# Reshaping an antibody Fv against a helix-turn-helix regulator

Our target was a helix-turn-helix transcriptional regulator from Eubacteriales.

Target sequence (residues unprefixed): MFSKTIFGERIKELRKSHSLTQQDVAAHLHLTRTQVSDMENGKSTTSIERLYMLTLYFDVSADYLLGLSDEPKRR

Starting Fv (heavy chain H:, light chain L:, each numbered sequentially): VH: EVQLQQSGAELVRPGASVKLSCTASGFDIADKYIHWVKQRPEQGLEWIGRILPGIDSIEYDPSFQGKATITADTSSNTAYLELSSLTSEDTAVYYCTRMPRPIRYGEDYWGQGTSVTVSS VL: DIQMTQSPASLSASVGETVTITCRASGNIKNFLAWYQQKQGKSPQLLVYNANKLADGVPSRFSGSGSGTQYSLKINSLQPEDFGSYYCQHYHRSGPYTFGGGTKLEVK

Computed backbone of the complex, before any changes:
Amino acid sequence: MFSKTIFGERIKELRKSHSLTQQDVAAHLHLTRTQVSDMENGKSTTSIERLYMLTLYFDVSADYLLGLSDEPKRR
Amino acid sequence: EVQLQQSGAELVRPGASVKLSCTASGFDIADKYIHWVKQRPEQGLEWIGRILPGIDSIEYDPSFQGKATITADTSSNTAYLELSSLTSEDTAVYYCTRMPRPIRYGEDYWGQGTSVTVSS
Amino acid sequence: DIQMTQSPASLSASVGETVTITCRASGNIKNFLAWYQQKQGKSPQLLVYNANKLADGVPSRFSGSGSGTQYSLKINSLQPEDFGSYYCQHYHRSGPYTFGGGTKLEVK
């Protein structure tokens, strides 16, 4: 079952572990800082294209971001 | 096995441009940052910039803005560094490399370097 | 942009000695720091990442330490193959990912 909360928490953890601000991520995804904040707090999700960008940007699997796996390593 | 193979040495005239190549094997360059590094004779390392080709994310050191252009062709698995308006200050060895990322990678891979000599 | 100040610029030492090289960052880089070794005529190679973690295949006589703005590379019991140049580099946030000025380690 997909969880906006898990999706958002994993993005927040990845951002913080890279010492990035929400504005840094927003610029990369072509979003506003508020949209990034809403995503991290489980209020919204994102497009498939932005999910793809997140996997490359953070070098993590889509399965990890979607909550289908606890393993962040891409295969 | 991951490898970065760089193009051969260049002897060029002042004012010209040169385009250096870096071909990856063992991974898809669309998936990884490729960095470019300059090393002048008997000098230290200077970071030029990086590209993440899969999302067309490109970043330069401000001192190389207008001097360097970084591109990639994912179909040939090749990154490029173009240097314009060459001067003697551009005489250096240029490396392409994959560098450590925060948290995930304690690995690096370097090309063998391409020597560029700018002479009149 | 963060500036890296590396010292000393050169160092003479004998096989078997212990040496320390330092880097100071102009701002907190939160352990996002690497150390590279470059032997004459060769590409650089990673020794240490995230300030204190050894890259694969690096002998345990190398160690990194530090936090915040102050970082060190220590080489215990120098071996003949350890002479060459050493560079620190930060990778905190986005670029530029600046290098320290380098340290040339020469045999005494």

Every structure and binding outcome you will meet was computed, and none was measured.

## Mutant 1

We began with H:Arg101 to Met and H:Arg104 to Ser, both in CDR-H3. H:Arg101 had hydrogen-bonded to the backbone of the target's Tyr57, while H:Arg104 lay against Pro72.

Predicted binding after these swaps was weaker. No reliable pose emerged, but methionine's side chain cannot donate that hydrogen bond, which may have mattered.

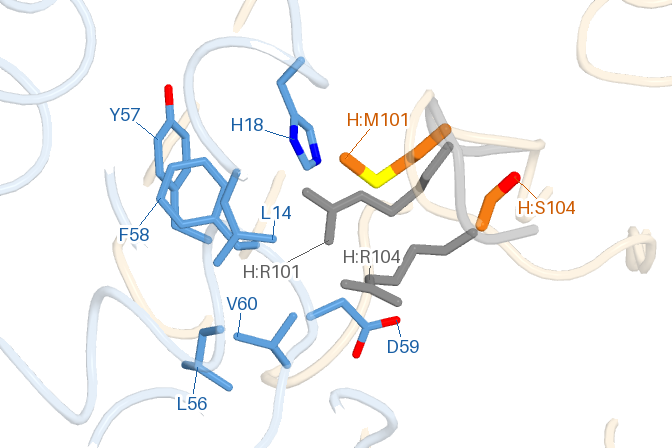
H:Arg101 to Met and H:Arg104 to Ser near Tyr57 and Asp59, with old side chains gray, new ones orange and target residues blue. Only one of the repeated predictions is pictured each time, with dashes for its possible hydrogen bonds; the description keeps to bonds found in a majority of the models.

## Mutant 2

Next came H:Ile103 to Tyr, with L:Arg93 to Leu and L:Ser94 to Lys in CDR-L3. The isoleucine had touched Ser17, the arginine had touched Ser19 and salt-bridged Asp24, and the serine had no regular partner.

The prediction: binding deteriorated versus the reference, our best design so far. The pose was uncertain, though losing the salt bridge was a plausible cost.

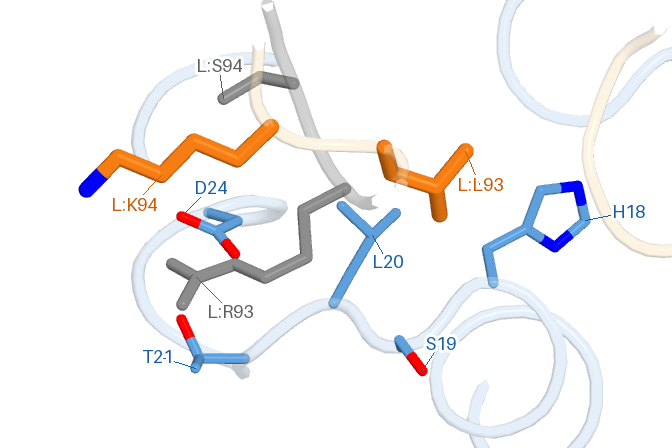
L:Arg93 to Leu and L:Ser94 to Lys, overlaid on the earlier pose near Ser19 and Asp24.

## Mutant 3

This mutant paired H:Ser57 to Lys, in CDR-H2, with H:Tyr105 to Trp. The serine had grazed His28, and the tyrosine had leaned on Asp59 and hydrogen-bonded to it.

When introduced, the pair impaired modelled binding. The binder could not be placed confidently; perhaps tryptophan was a poor substitute for tyrosine's smaller, hydroxyl-bearing ring.

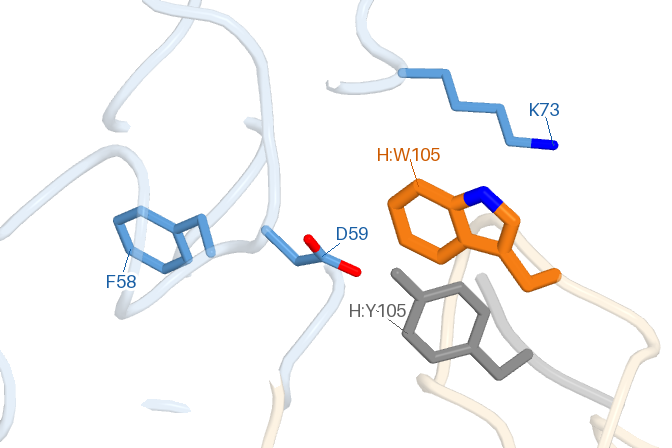
H:Tyr105 to Trp, with Phe58, Asp59 and Lys73.

## Mutant 4

Here the swaps were H:Ala30 to Ser, H:Arg101 to Ile and L:Ala55 to Leu. H:Ala30 had brushed Leu56, H:Arg101 had held the Tyr57 backbone, and L:Ala55 had no consistent contact.

The variant was predicted to reduce affinity. Without a dependable pose, we could only suspect the loss of arginine's hydrogen bond again.

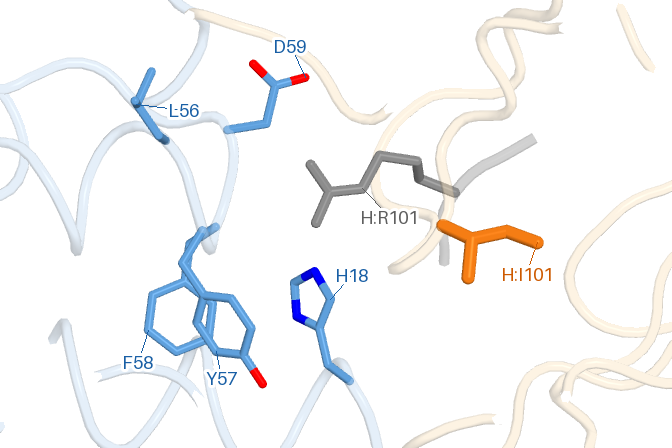
H:Arg101 to Ile beside Tyr57, Phe58 and Asp59.

## Mutant 5

Now consider H:Asp31 to Glu, in CDR-H1, with L:Ser94 to Lys. The aspartate had salt-bridged Arg74; the serine had no steady partner.

Computed binding after these swaps was stronger, and this became the reference. H:Glu31 kept the bridge and also packed against Leu56 and Arg74, while L:Lys94 just reached Asp24. Glutamate's extra methylene may have helped, as may lysine's charge near an acid.

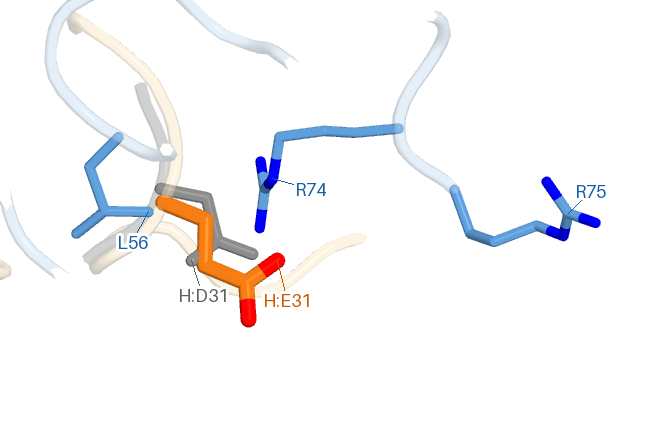
H:Asp31 to Glu, with Leu56, Arg74 and Arg75.

## Mutant 6

Then L:Arg93 to Leu came alone. In the reference, this arginine paired with Asp24.

The result: predicted binding deteriorated sharply. No trustworthy pose remained, suggesting that this version of the binder depended on the salt bridge.

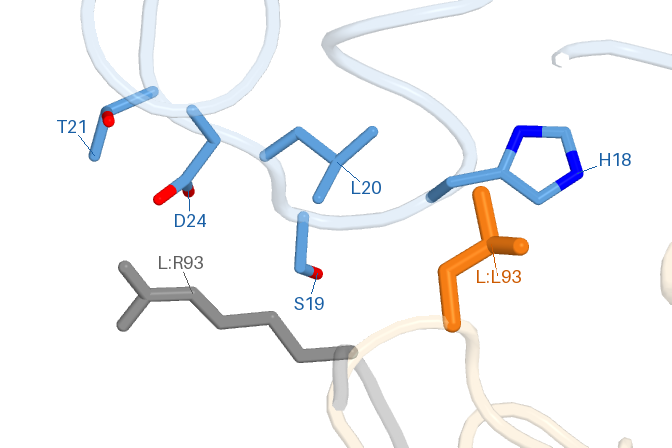
L:Arg93 to Leu near Ser19, Leu20 and Asp24.

## Mutant 7

H:Tyr33 to Ser, H:Arg104 to Glu and H:Tyr105 to Ile arrived together. H:Tyr33 had skimmed Tyr57, and H:Tyr105 had skimmed Lys73 and Arg74. H:Arg104 had rested against Asp59 and Lys73, hydrogen-bonding to the Asp59 backbone.

In this binder, the trio impaired predicted binding. The pose was unresolved, but glutamate beside Asp59 could have brought repulsion.

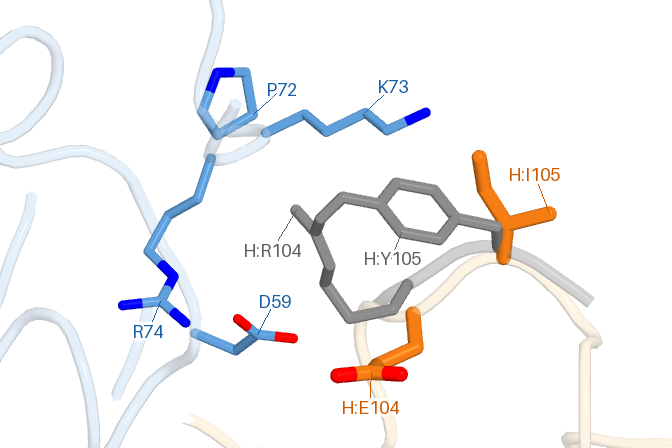
H:Arg104 to Glu and H:Tyr105 to Ile, with Asp59, Lys73 and Arg74.

## Mutant 8

Take H:Glu31 to Arg, H:Lys32 to Gly and H:Tyr105 to Phe. The glutamate had bridged to Arg74. The lysine had bridged to Asp59, despite sitting near positive Arg74, and the tyrosine had only light contacts.

For the complex, this was a strongly affinity-reducing change in the prediction. No clear pose emerged. Removing both bridges and pointing arginine toward Arg74 probably spoiled the charge match.

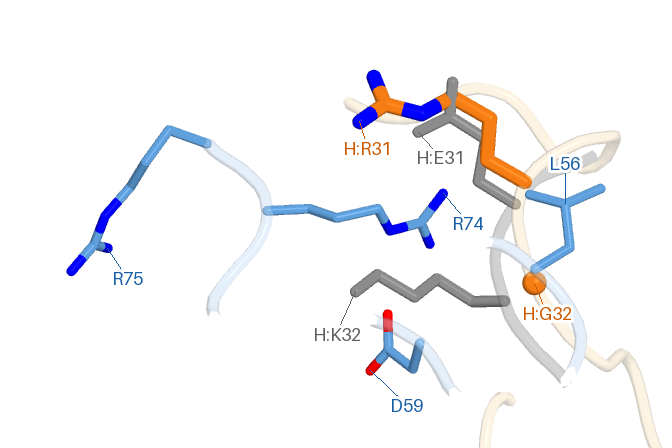
H:Glu31 to Arg and H:Lys32 to Gly near Asp59 and Arg74.

## Mutant 9

Two prolines changed: H:Pro53 to Leu and H:Pro102 to Lys. The first had no lasting target contact; the second sat against His18.

Binding afterward was predicted to be stronger, and both swaps entered the reference. H:Leu53 still lacked a partner, and H:Lys102 only brushed Ser17 and His18. Elsewhere, L:Phe32 gained contact with Ser19, while H:Ile103 left Ser17. These contacts did not explain the gain.

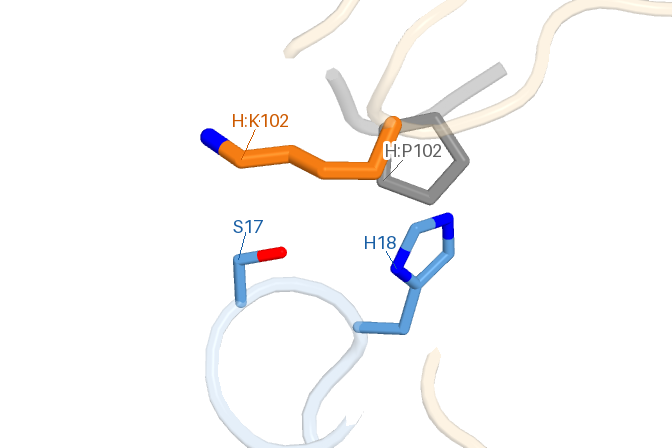
H:Pro102 to Lys beside Ser17 and His18.

## Mutant 10

Next were H:Arg101 to Gly and, in CDR-L1, L:Lys30 to Ser. The arginine still held the Tyr57 backbone, and the lysine grazed Ser19.

With these swaps, modelled binding deteriorated versus the reference. Glycine made no stable contact, and serine still grazed Ser19. Hydrogen bonds formed from H:Glu31 to Arg74 and H:Lys102 to His18, but vanished from H:Glu59 to His28 and L:His92 to Ser19. The losses, including the Tyr57 bond, apparently outweighed the gains.

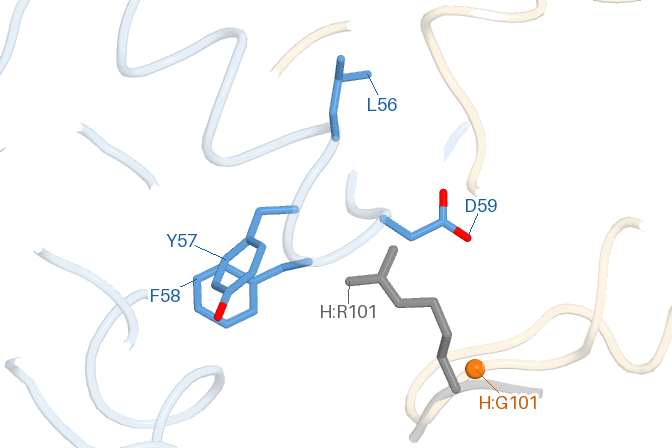
H:Arg101 to Gly, with Leu56 through Asp59.

## Mutant 11

What about H:Tyr105 to Ser alone? By now, the ring lay against Lys73.

Introduced into this binder, the swap had little effect on predicted binding, and the reference kept tyrosine. Serine found no steady partner, so the ring's contact seemed dispensable at this stage.

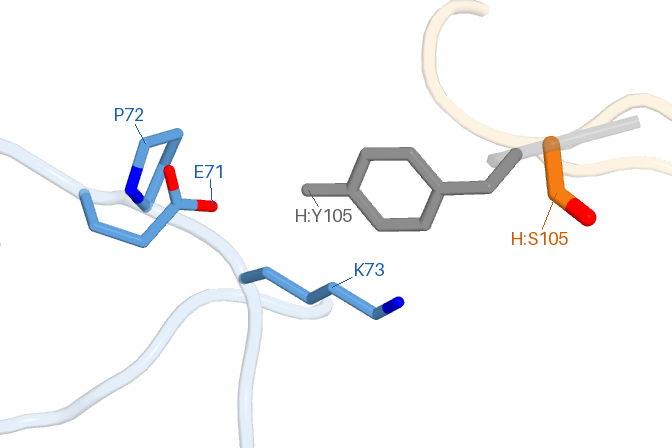
H:Tyr105 to Ser near Glu71, Pro72 and Lys73.

## Mutant 12

H:Arg101 to Gly returned, with H:Ile103 to Val. The old residues had engaged the Tyr57 backbone and His18, respectively.

The variant was computed to be affinity-reducing. Glycine again lacked a partner, and valine only skimmed Leu14, His18, Phe58 and Val60. Both residues were probably too small to replace the lost contacts.

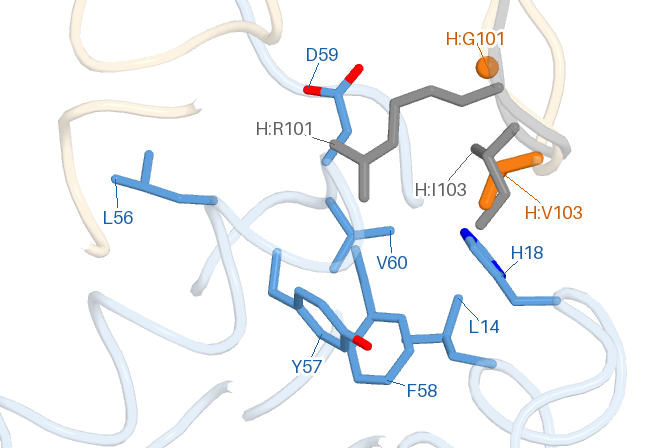
H:Ile103 to Val and H:Arg101 to Gly, with Leu14, His18, Tyr57 and Val60.

## Mutant 13

This mutant combined H:Lys32 to Tyr, H:Ile103 to Tyr and L:Arg93 to Leu. The lysine had bridged to Asp59, the isoleucine had touched His18, and the arginine had bridged to Asp24.

Predicted binding after these swaps was far weaker. There was no convincing pose; giving up both salt bridges at once may have cost too much.

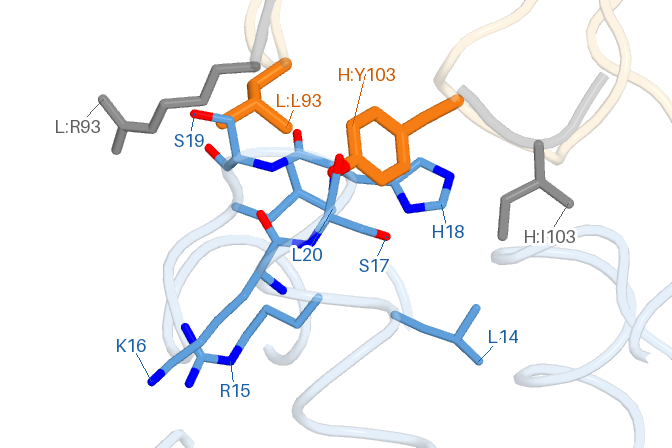
H:Ile103 to Tyr and L:Arg93 to Leu, overlaid on the earlier pose beside Leu14 through Leu20.

## Mutant 14

Now H:Ile103 to Tyr and L:Arg93 to Leu came with H:Arg104 to Ser. The first two positions had contacted His18 and Asp24, respectively, while H:Arg104 no longer had a consistent partner.

The prediction: binding improved, making this the reference. L:Leu93 nestled among His18, Leu20, Tyr57 and Phe58, H:Tyr103 met Val60 and Pro72, and H:Ser104 brushed Lys73. Elsewhere, L:Lys30 gained a hydrogen bond to the Lys16 backbone, and the H:Glu31 backbone gained one to Arg74.

Hydrophobic packing seemed to have replaced a salt bridge. Yet remember that every earlier mutant with L:Leu93 had lost ground. Unlike mutant 13, this one kept H:Lys32 and shortened H:Arg104; either or both may have allowed a pose that suited leucine.

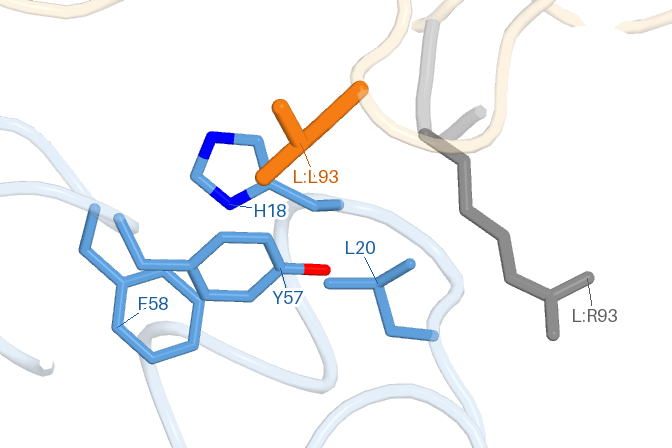
L:Arg93 to Leu among His18, Leu20, Tyr57 and Phe58, with the old binder overlaid on the new pose.

## Mutant 15

Here the swap was L:Phe32 to Leu, in CDR-L1. The ring had rested on Ser17 and His18.

On its own, this swap improved modelled binding and was kept. Leucine retained the His18 contact. H:Tyr103 reached Leu14, H:Tyr105 met Glu71, and the L:Leu93 backbone hydrogen-bonded to His18, although L:Lys30 lost its bond to Ser19. The smaller side chain may have let neighbouring loops settle closer.

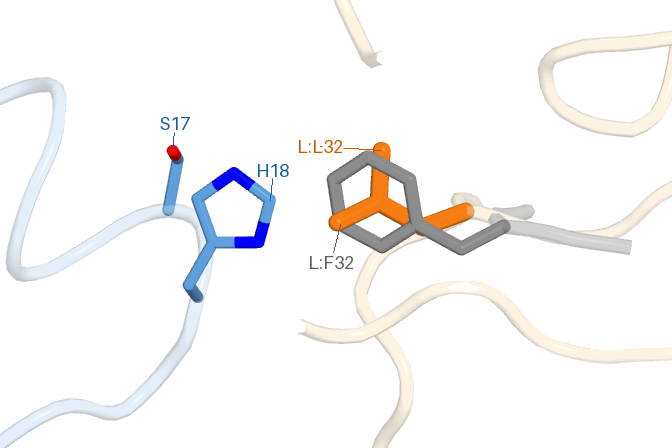
L:Phe32 to Leu beside Ser17 and His18.

## What this target wants

Mutant 15 was the best overall, with far better predicted binding than the start. It carried the swaps of mutants 5, 9, 14 and 15.

Final sequence: VH: EVQLQQSGAELVRPGASVKLSCTASGFDIAEKYIHWVKQRPEQGLEWIGRILLGIDSIEYDPSFQGKATITADTSSNTAYLELSSLTSEDTAVYYCTRMPRKYSYGEDYWGQGTSVTVSS VL: DIQMTQSPASLSASVGETVTITCRASGNIKNLLAWYQQKQGKSPQLLVYNANKLADGVPSRFSGSGSGTQYSLKINSLQPEDFGSYYCQHYHLKGPYTFGGGTKLEVK

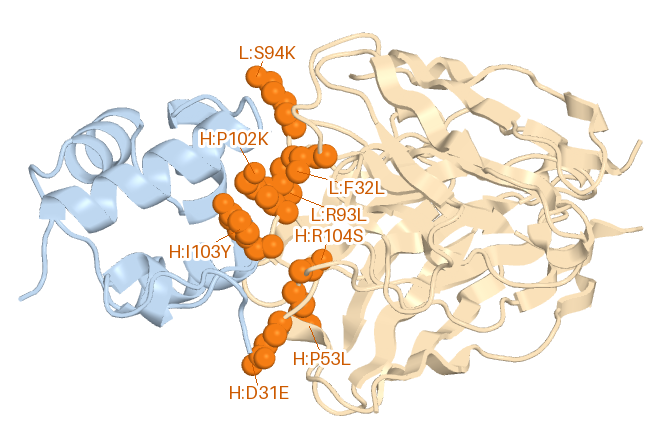
The final complex, with the target pale blue, the binder pale orange and changed side chains as orange spheres.

So what should you take home? On the heavy chain, the predictions favored glutamate at H:31 against Leu56 and Arg74, lysine at H:32 opposite Asp59, and arginine at H:101 for the Tyr57 backbone. Aliphatic H:Leu52 and H:Ile55, never varied, covered the Leu56 patch, while aromatic H:Tyr103 spanned Leu14, Val60 and Pro72.

On the light chain, they favored leucine over phenylalanine at L:32, with L:His92 hydrogen-bonding to His18 and Ser19, and L:Lys94 taking over the Asp24 bridge. Leucine suited L:93 only when it could reach the hydrophobic patch of Leu20, Tyr57 and Phe58.

They argued against replacing H:Arg101, disrupting the CDR-H1 charges, or surrendering a salt bridge without packing to compensate. Most swaps travelled in groups, however, so these preferences belonged to combinations more securely than to single residues.